A glutamate on one helix of the target, an anti-sigma factor, sat at the heart of the site, hydrogen-bonded to the starting nanobody's CDR2. Around it lay two arginines and a hydrophobic patch. All structures and outcomes here are model predictions, untested by experiment.

Target: MATVELRFSALPEHVRTARLVAAAVARRAGVDEAVLDEVRLAVGEACTRAVGLHQHVGITAPVKVSLIEEEKQFSIEVGDEAPHAVPGVKTSGDAVDELEAEEDEMGLAVISGLVDDVEVSAGEDGGLIRMTWPTASAVLPPI

Starting nanobody: QVQLVESGGGLVQPGRSLRLSCAASGYTIEDAVMAWYRQAPGKQRELVASIFTSGVTNYADSVKGRFTISRDNGKNTVYLQMNSLKPEDTAVYYCNVGYNNYWGQGTQVTVSS

Modelled complex:
Amino acid sequence: MATVELRFSALPEHVRTARLVAAAVARRAGVDEAVLDEVRLAVGEACTRAVGLHQHVGITAPVKVSLIEEEKQFSIEVGDEAPHAVPGVKTSGDAVDELEAEEDEMGLAVISGLVDDVEVSAGEDGGLIRMTWPTASAVLPPI
Amino acid sequence: QVQLVESGGGLVQPGRSLRLSCAASGYTIEDAVMAWYRQAPGKQRELVASIFTSGVTNYADSVKGRFTISRDNGKNTVYLQMNSLKPEDTAVYYCNVGYNNYWGQGTQVTVSS
């Protein structure tokens, strides 16, 4: 198991670099060429969300991306430090809160459409999106 | 400083078309989720359309098939093509960077016979 961690300031221009690195590492890990575009797009959506959450709340801490190579799978974890909903407590519902929840739900739905194996966890210290792809057997790429 | 400047609103008759533009500066829209919202008098602001970094689009049910969101990364600009306009589409239209609190000042669209 090999892990690469990227930490970048919450600025949209760093999302492009994260997408490129993630796709390159996924290819090296043996993720099927046919889904590398989906890896790039899914990482882009997840990182864009994390950057936006940090900027919205005013968090200066970096966004974290972990690229986790295992024997039969490759995983990408995108972490943020924004506070997520307190369990069991519902904020008084004004229109702004409902729009933000709807937007987040749509963003997570987009990621779930790109990646079959997605896990989302959240707490008062931050959130995490874990995306997992199977890796192929060691088949050398064609010339 | 992030700025979003909407344009292209106006007074039009029902059934006609308008194209709204949102020019962004200080923010690169290529790596952002971009959205259009609208607010009619006496109503709460509502989502009209969004375009995700993947190119996936989402629309409110009331505008599906009539409105199209798109973007031009080279011009750092987002568009809303509004066809078959109805009086119910009368509102101030706002551009927004998704997940963020960056909003434009809005452009008025009035659909009236």

Numbering is sequential along each chain, without an antibody scheme. Substituted residues are always the binder's, and their contact partners the target's. Each variant was compared with the template, the best design so far.

## Variant 1

Leucine went in place of Val33, methionine of Tyr99 and proline of Asn101. Val33 had grazed Glu45 and Thr48; Tyr99 had packed against Arg49, Gly52 and Glu103, and Asn101 against His56. Put simply, predicted binding became far looser. No reliable pose emerged, so the cause stayed unclear.

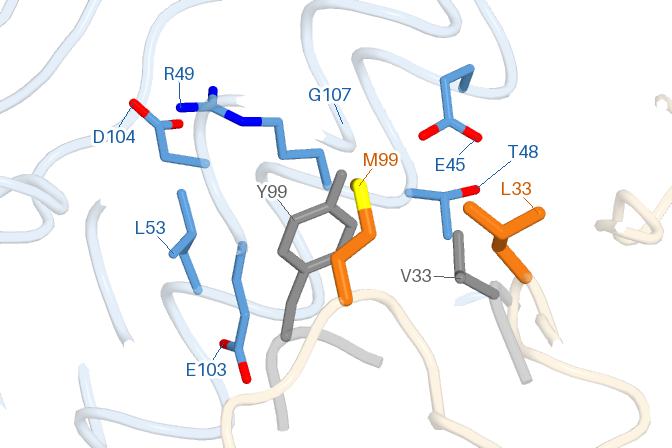
Met99 and Leu33 near target Glu45, Arg49 and Glu103, with old side chains gray, new ones orange and target residues blue. Here and below, any dashes link polar atoms that lie close in one sampled model; the discussion ignores those that don't recur across predictions.

## Variant 2

Glutamate replaced Tyr27, serine Thr53 and lysine Val56. The originals had touched Pro12, Glu45 and Thr48, and Val110, respectively. What this produced was much weaker predicted binding, with no dependable placement. Putting charges against two nonpolar partners may have contributed.

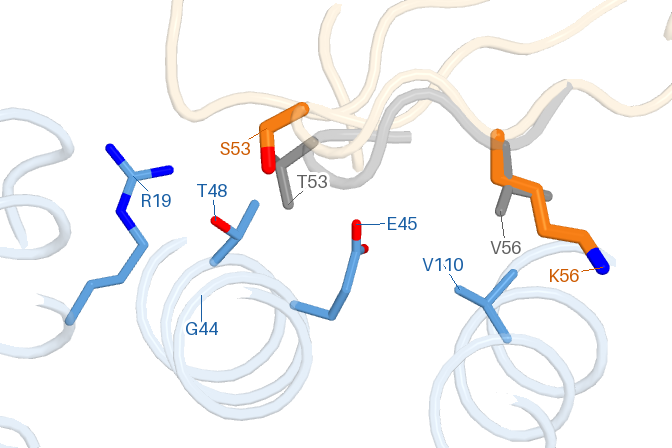
Ser53 and Lys56, overlaid on the template pose, near target Glu45, Thr48 and Val110.

## Variant 3

Proline went in place of Gly98, a CDR3 residue that had brushed Glu103. This strongly disfavored modelled binding. Pro98 packed against Glu103, but neighboring Tyr99 lost its packing and backbone hydrogen bond there. The rigid ring probably distorted the loop.

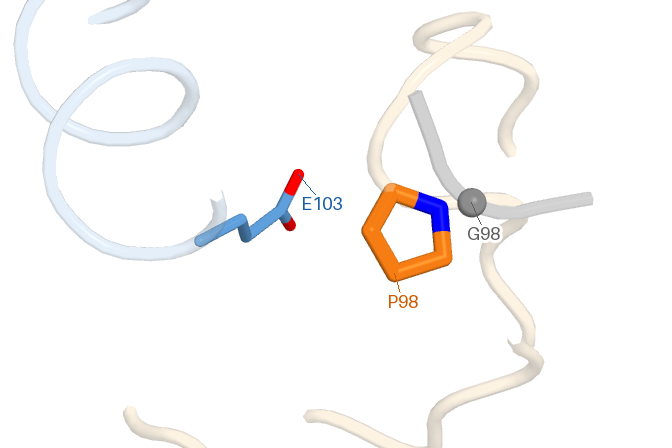
Proline in place of Gly98, beside target Glu103.

## Variant 4

Tryptophan replaced Asn58, which had rested on Met106. Isoleucine replaced Asn100 and arginine Tyr102, both only lightly touching the area around Gln55. The nanobody was predicted to hold far less tightly. It found no convincing pose, leaving the responsible substitution unidentified.

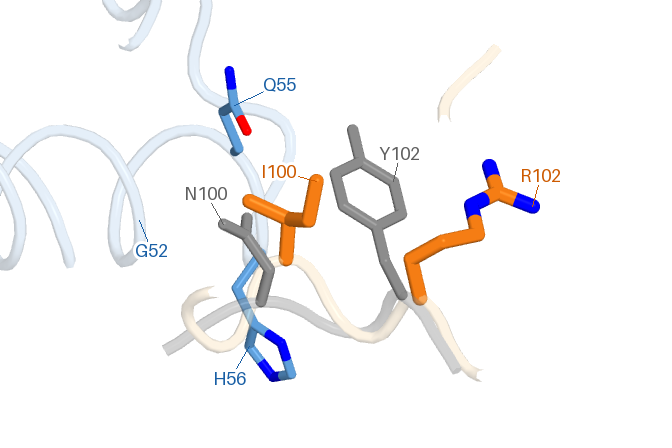
Ile100 and Arg102, overlaid on the template pose, near target Gly52, Gln55 and His56.

## Variant 5

Arginine went in place of Ser54, which had packed on Leu41 and hydrogen-bonded to Glu45. The result was much weaker computed binding and no trustworthy pose. Although arginine complements glutamate in charge, it was probably too long for this close approach.

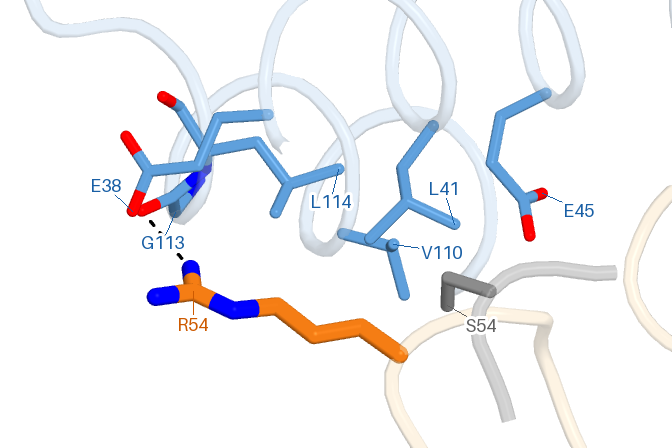
Arginine in place of Ser54, near target Leu41 and Glu45.

## Variant 6

Aspartates replaced Ala32 and Asn101, and valine replaced Asn58. Ala32 had skimmed Thr48, while the asparagines at 58 and 101 had met Met106 and His56. These substitutions disfavored predicted binding. The nanobody docked differently, with Val58 on Leu20, Val21 and Ala24, Asp101 on Ser9 and Leu11, and Asp32 without a steady partner. The new surface apparently compensated poorly for the old.

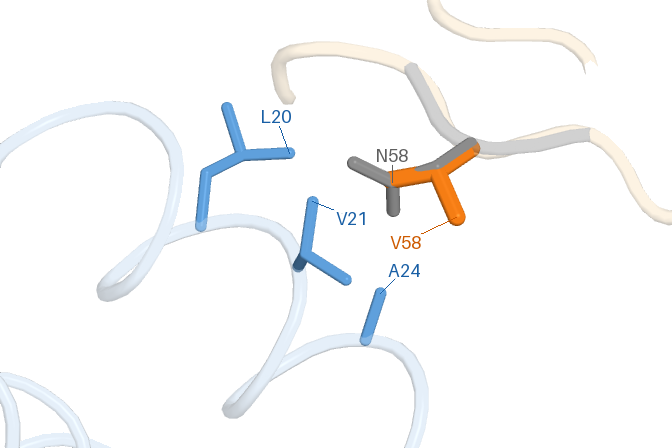
Valine in place of Asn58, with the old binder overlaid on the new pose, near target Leu20, Val21 and Ala24.

## Variant 7

Tryptophan replaced Glu30, the salt-bridge partner of Arg16, and tyrosines replaced Val33 and Ser54, both near Glu45. In short, the modelled grip was far looser, and no pose was credible. Losing a charge pair while adding three large rings offered several possible causes.

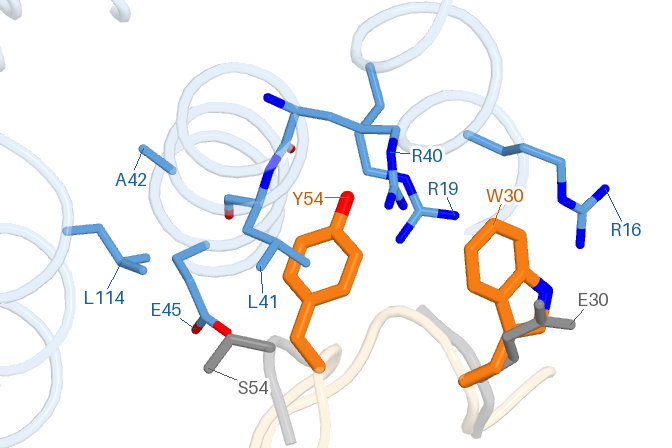
Tyr54 and Trp30, overlaid on the template pose, near target Arg16, Leu41 and Glu45.

## Variant 8

Tyrosine went in place of Thr28, methionine of Val33 and glutamine of Asn101. Thr28 had no steady partner, Val33 had grazed Glu45 and Thr48, and Asn101 had packed on His56. What this produced was tighter predicted binding, and it became the template.

The pose shifted: Tyr28 lay against Arg16, Met33 reached Glu103, and Gln101 just brushed Gln55. The binder's Tyr37 traded packing on Leu99 for a hydrogen bond to Glu103, while its Asp31 and Thr53 lost contacts with Thr48. Aromatic rings pack well against arginine, and methionine offers flexible reach, so either could have helped.

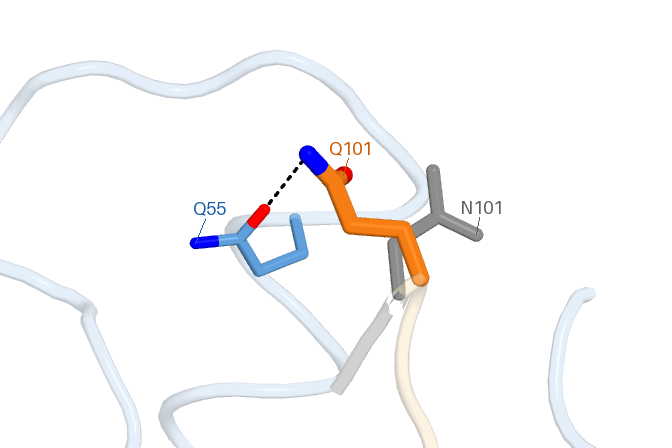
Glutamine in place of Asn101, with the old binder overlaid on the new pose, near target Gln55.

## Variant 9

Tyrosine replaced Gly98, which now lightly touched Thr48. This heavily disfavored computed binding. Tyr98 packed on Glu103, but the binder's Tyr99 lost its contact with Thr48 and its backbone hydrogen bond to His56. As with proline, a larger residue here seemed to unseat its neighbor.

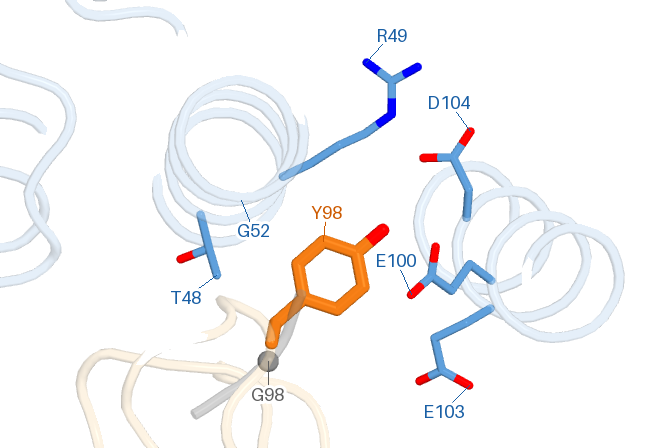
Tyrosine in place of Gly98, near target Thr48 and Glu103.

## Variant 10

Asparagine replaced Tyr27, glutamine Glu30 and phenylalanine Asn100. Tyr27 had covered Pro12, Glu30 had paired with Arg16, and Asn100 had skimmed Pro12, Gly52 and Gln55. Predicted attachment was far looser, with no reliable pose. Stripping both a ring and a charge from CDR1 was a plausible cause.

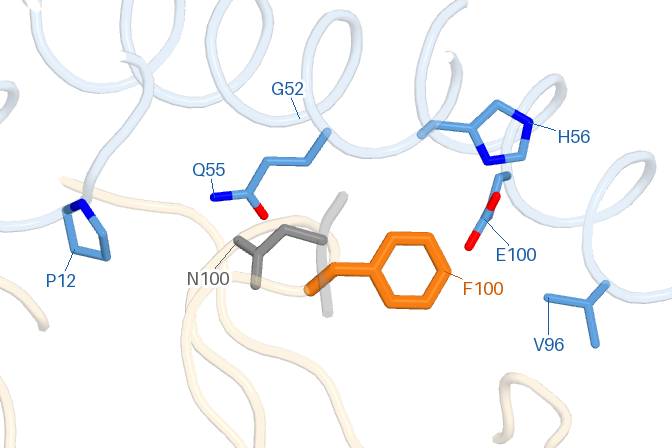
Phenylalanine in place of Asn100, near target Pro12, Gly52 and Gln55.

## Variant 11

Arginine went in place of Glu30, again removing the salt bridge to Arg16. The outcome was much weaker modelled binding. Arg30 sat close to Arg16, so attraction had presumably become repulsion, which small contact gains elsewhere did not offset.

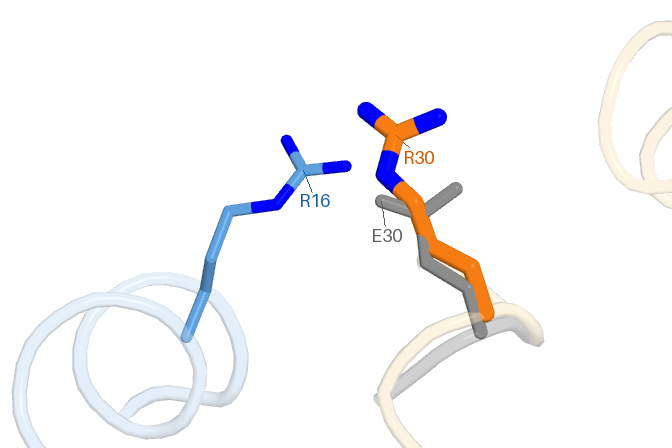
Arginine in place of Glu30, with the old binder overlaid on the new pose, beside target Arg16.

## Variant 12

Asparagine returned in place of Gln101, which had barely reached Gln55. This favored predicted binding, and the variant became the template. Asn101 made only glancing contact with Gln55 and His56, too little to explain the gain. The reversal suggested that the earlier improvement came from Tyr28, Met33 or both.

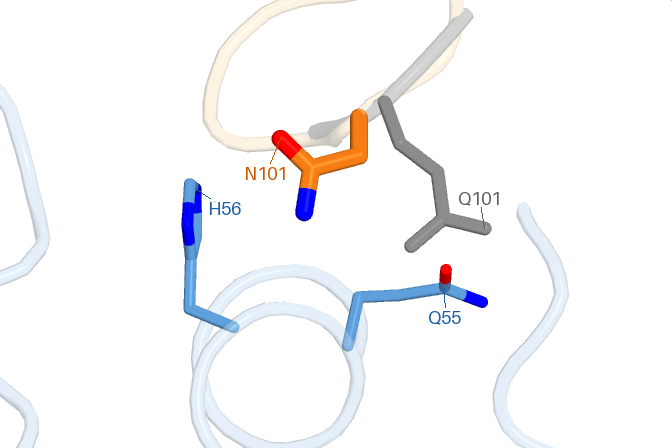
Asparagine in place of Gln101, near target Gln55 and His56.

## Variant 13

Leucine replaced Phe52, whose ring had spanned Glu45, Met106, Gly107 and Val110. Put simply, the nanobody was expected to stick far less tightly. No dependable pose remained. Hydrophobicity alone seemed insufficient: a broad, flat ring probably fitted the shallow surface over Gly107 better.

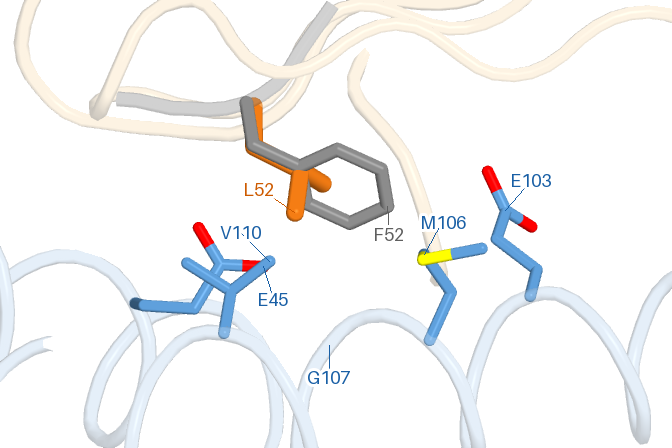
Leucine in place of Phe52, near target Met106, Gly107 and Val110.

## Variant 14

Tryptophan replaced Thr53, lysine Val56 and valine Asn58. Thr53 had hydrogen-bonded to Glu45 and the Leu41 backbone, Val56 had touched Val110, and Asn58 had met Glu102 and Met106. What followed was much weaker predicted binding. In a shifted pose, Trp53 packed against Arg19, Leu41, Gly44 and Glu45 without those hydrogen bonds, while Lys56 and Val58 kept Val110 and Met106. CDR1 lost packing on both target arginines. Added bulk apparently could not replace the polar fit.

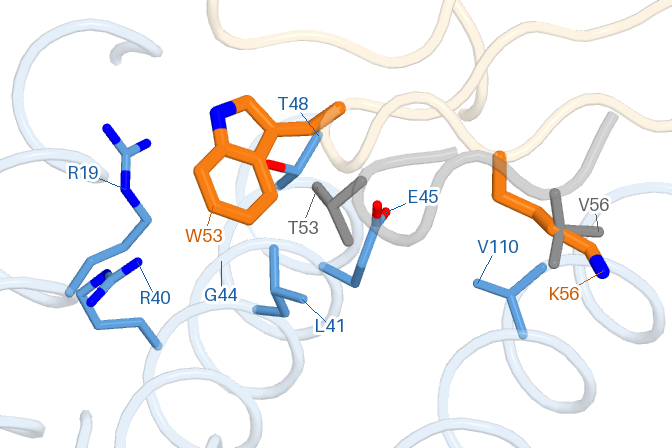
Trp53 and Lys56 near target Leu41, Glu45 and Val110.

## Variant 15

Arginine replaced Tyr27, aspartate Glu30 and glycine Ser50. The originals had packed on Pro12, paired with Arg16 and hydrogen-bonded to Glu103, respectively. Together these strongly disfavored modelled binding. The pose moved, Arg27 only grazed Pro12, Gly50 only grazed Met106, and Asp30 had no steady partner. Aspartate kept the charge but may have lacked the reach.

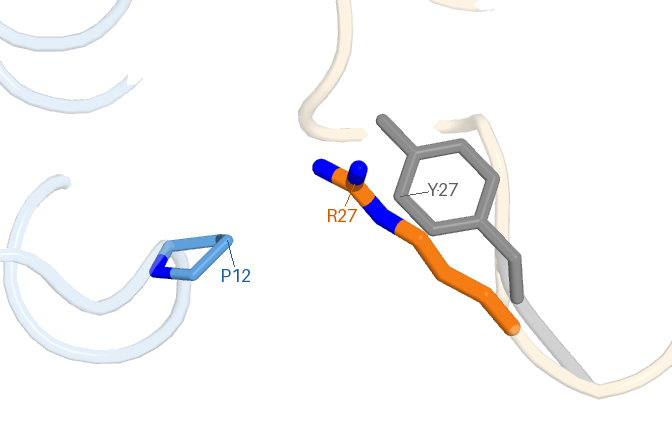
Arginine in place of Tyr27, with the old binder overlaid on the new pose, near target Pro12.

## Variant 16

Phenylalanines replaced Tyr28 and Ser54, and leucine replaced Thr53. Tyr28 had lain on Arg16, Thr53 had hydrogen-bonded to Leu41 and Glu45, and Ser54 had skimmed Leu41, Val110 and Leu114. The computed hold was far looser. Phe28 kept Arg16, and Phe54 packed on Glu38, Leu41 and Leu114. Leu53 still touched Leu41 and Glu45 but made no hydrogen bonds, a likely cost.

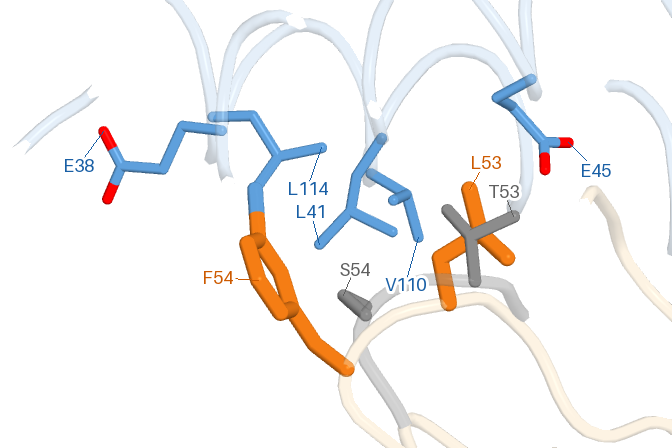
Leu53 and Phe54 near target Glu38, Leu41, Glu45 and Leu114.

## Variant 17

Histidine replaced Tyr27, phenylalanine Ser50 and asparagine Tyr99. Tyr27 had contacted Pro12, Ser50 Glu103, and Tyr99 Thr48, Arg49, His56 and Leu99. These produced much weaker predicted binding and no convincing pose. Lost tyrosine packing or crowding at position 50 could have been responsible.

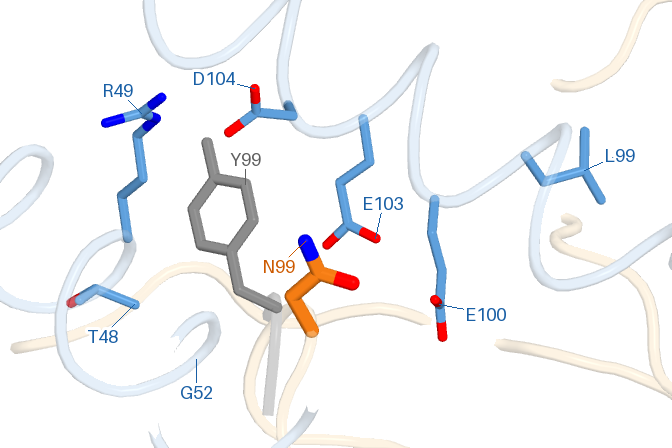
Asparagine in place of Tyr99, near target Thr48, Arg49 and Leu99.

## What the target wants

The best design was variant 12, with tyrosine in place of Thr28 and methionine in place of Val33. Its interface was modelled confidently, and its predicted binding far exceeded the start's.

Final nanobody: QVQLVESGGGLVQPGRSLRLSCAASGYYIEDAMMAWYRQAPGKQRELVASIFTSGVTNYADSVKGRFTISRDNGKNTVYLQMNSLKPEDTAVYYCNVGYNNYWGQGTQVTVSS

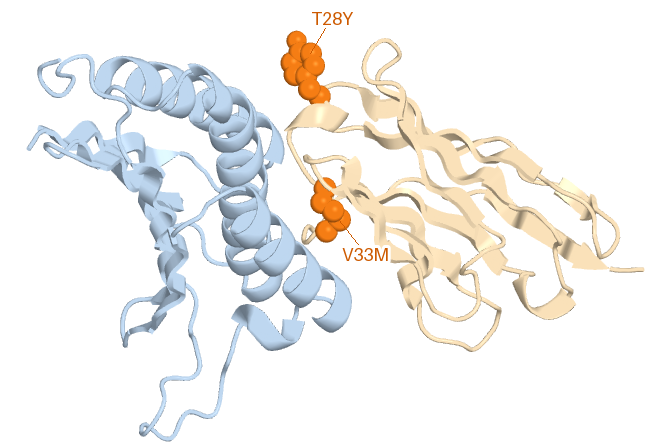
The final complex, with target pale blue, binder pale orange and side chains differing from the start as orange spheres.

In CDR1, the predictions favored acidic Glu30 and Asp31 facing the target's Arg16 and Arg19, with Tyr27 on Pro12 and Tyr28 on Arg16. Met33, supported by hydrogen bonds from the binder's Tyr37 and Ser50, engaged the target's Glu103. In CDR2, they favored aromatic Phe52 over the target's Met106, Gly107 and Val110, and small, hydroxyl-bearing Thr53 and Ser54 near its Glu45. In CDR3, they favored glycine at 98, tyrosine at 99 and asparagine over glutamine at 101.

Single substitutions argued against positive charge at binder position 30, leucine at 52, arginine at 54, and proline or tyrosine at 98. The preferences at 27, 28, 33, 50, 53 and 99 were less certain, since those positions changed only alongside others, and Asp31 and Tyr37 were never varied.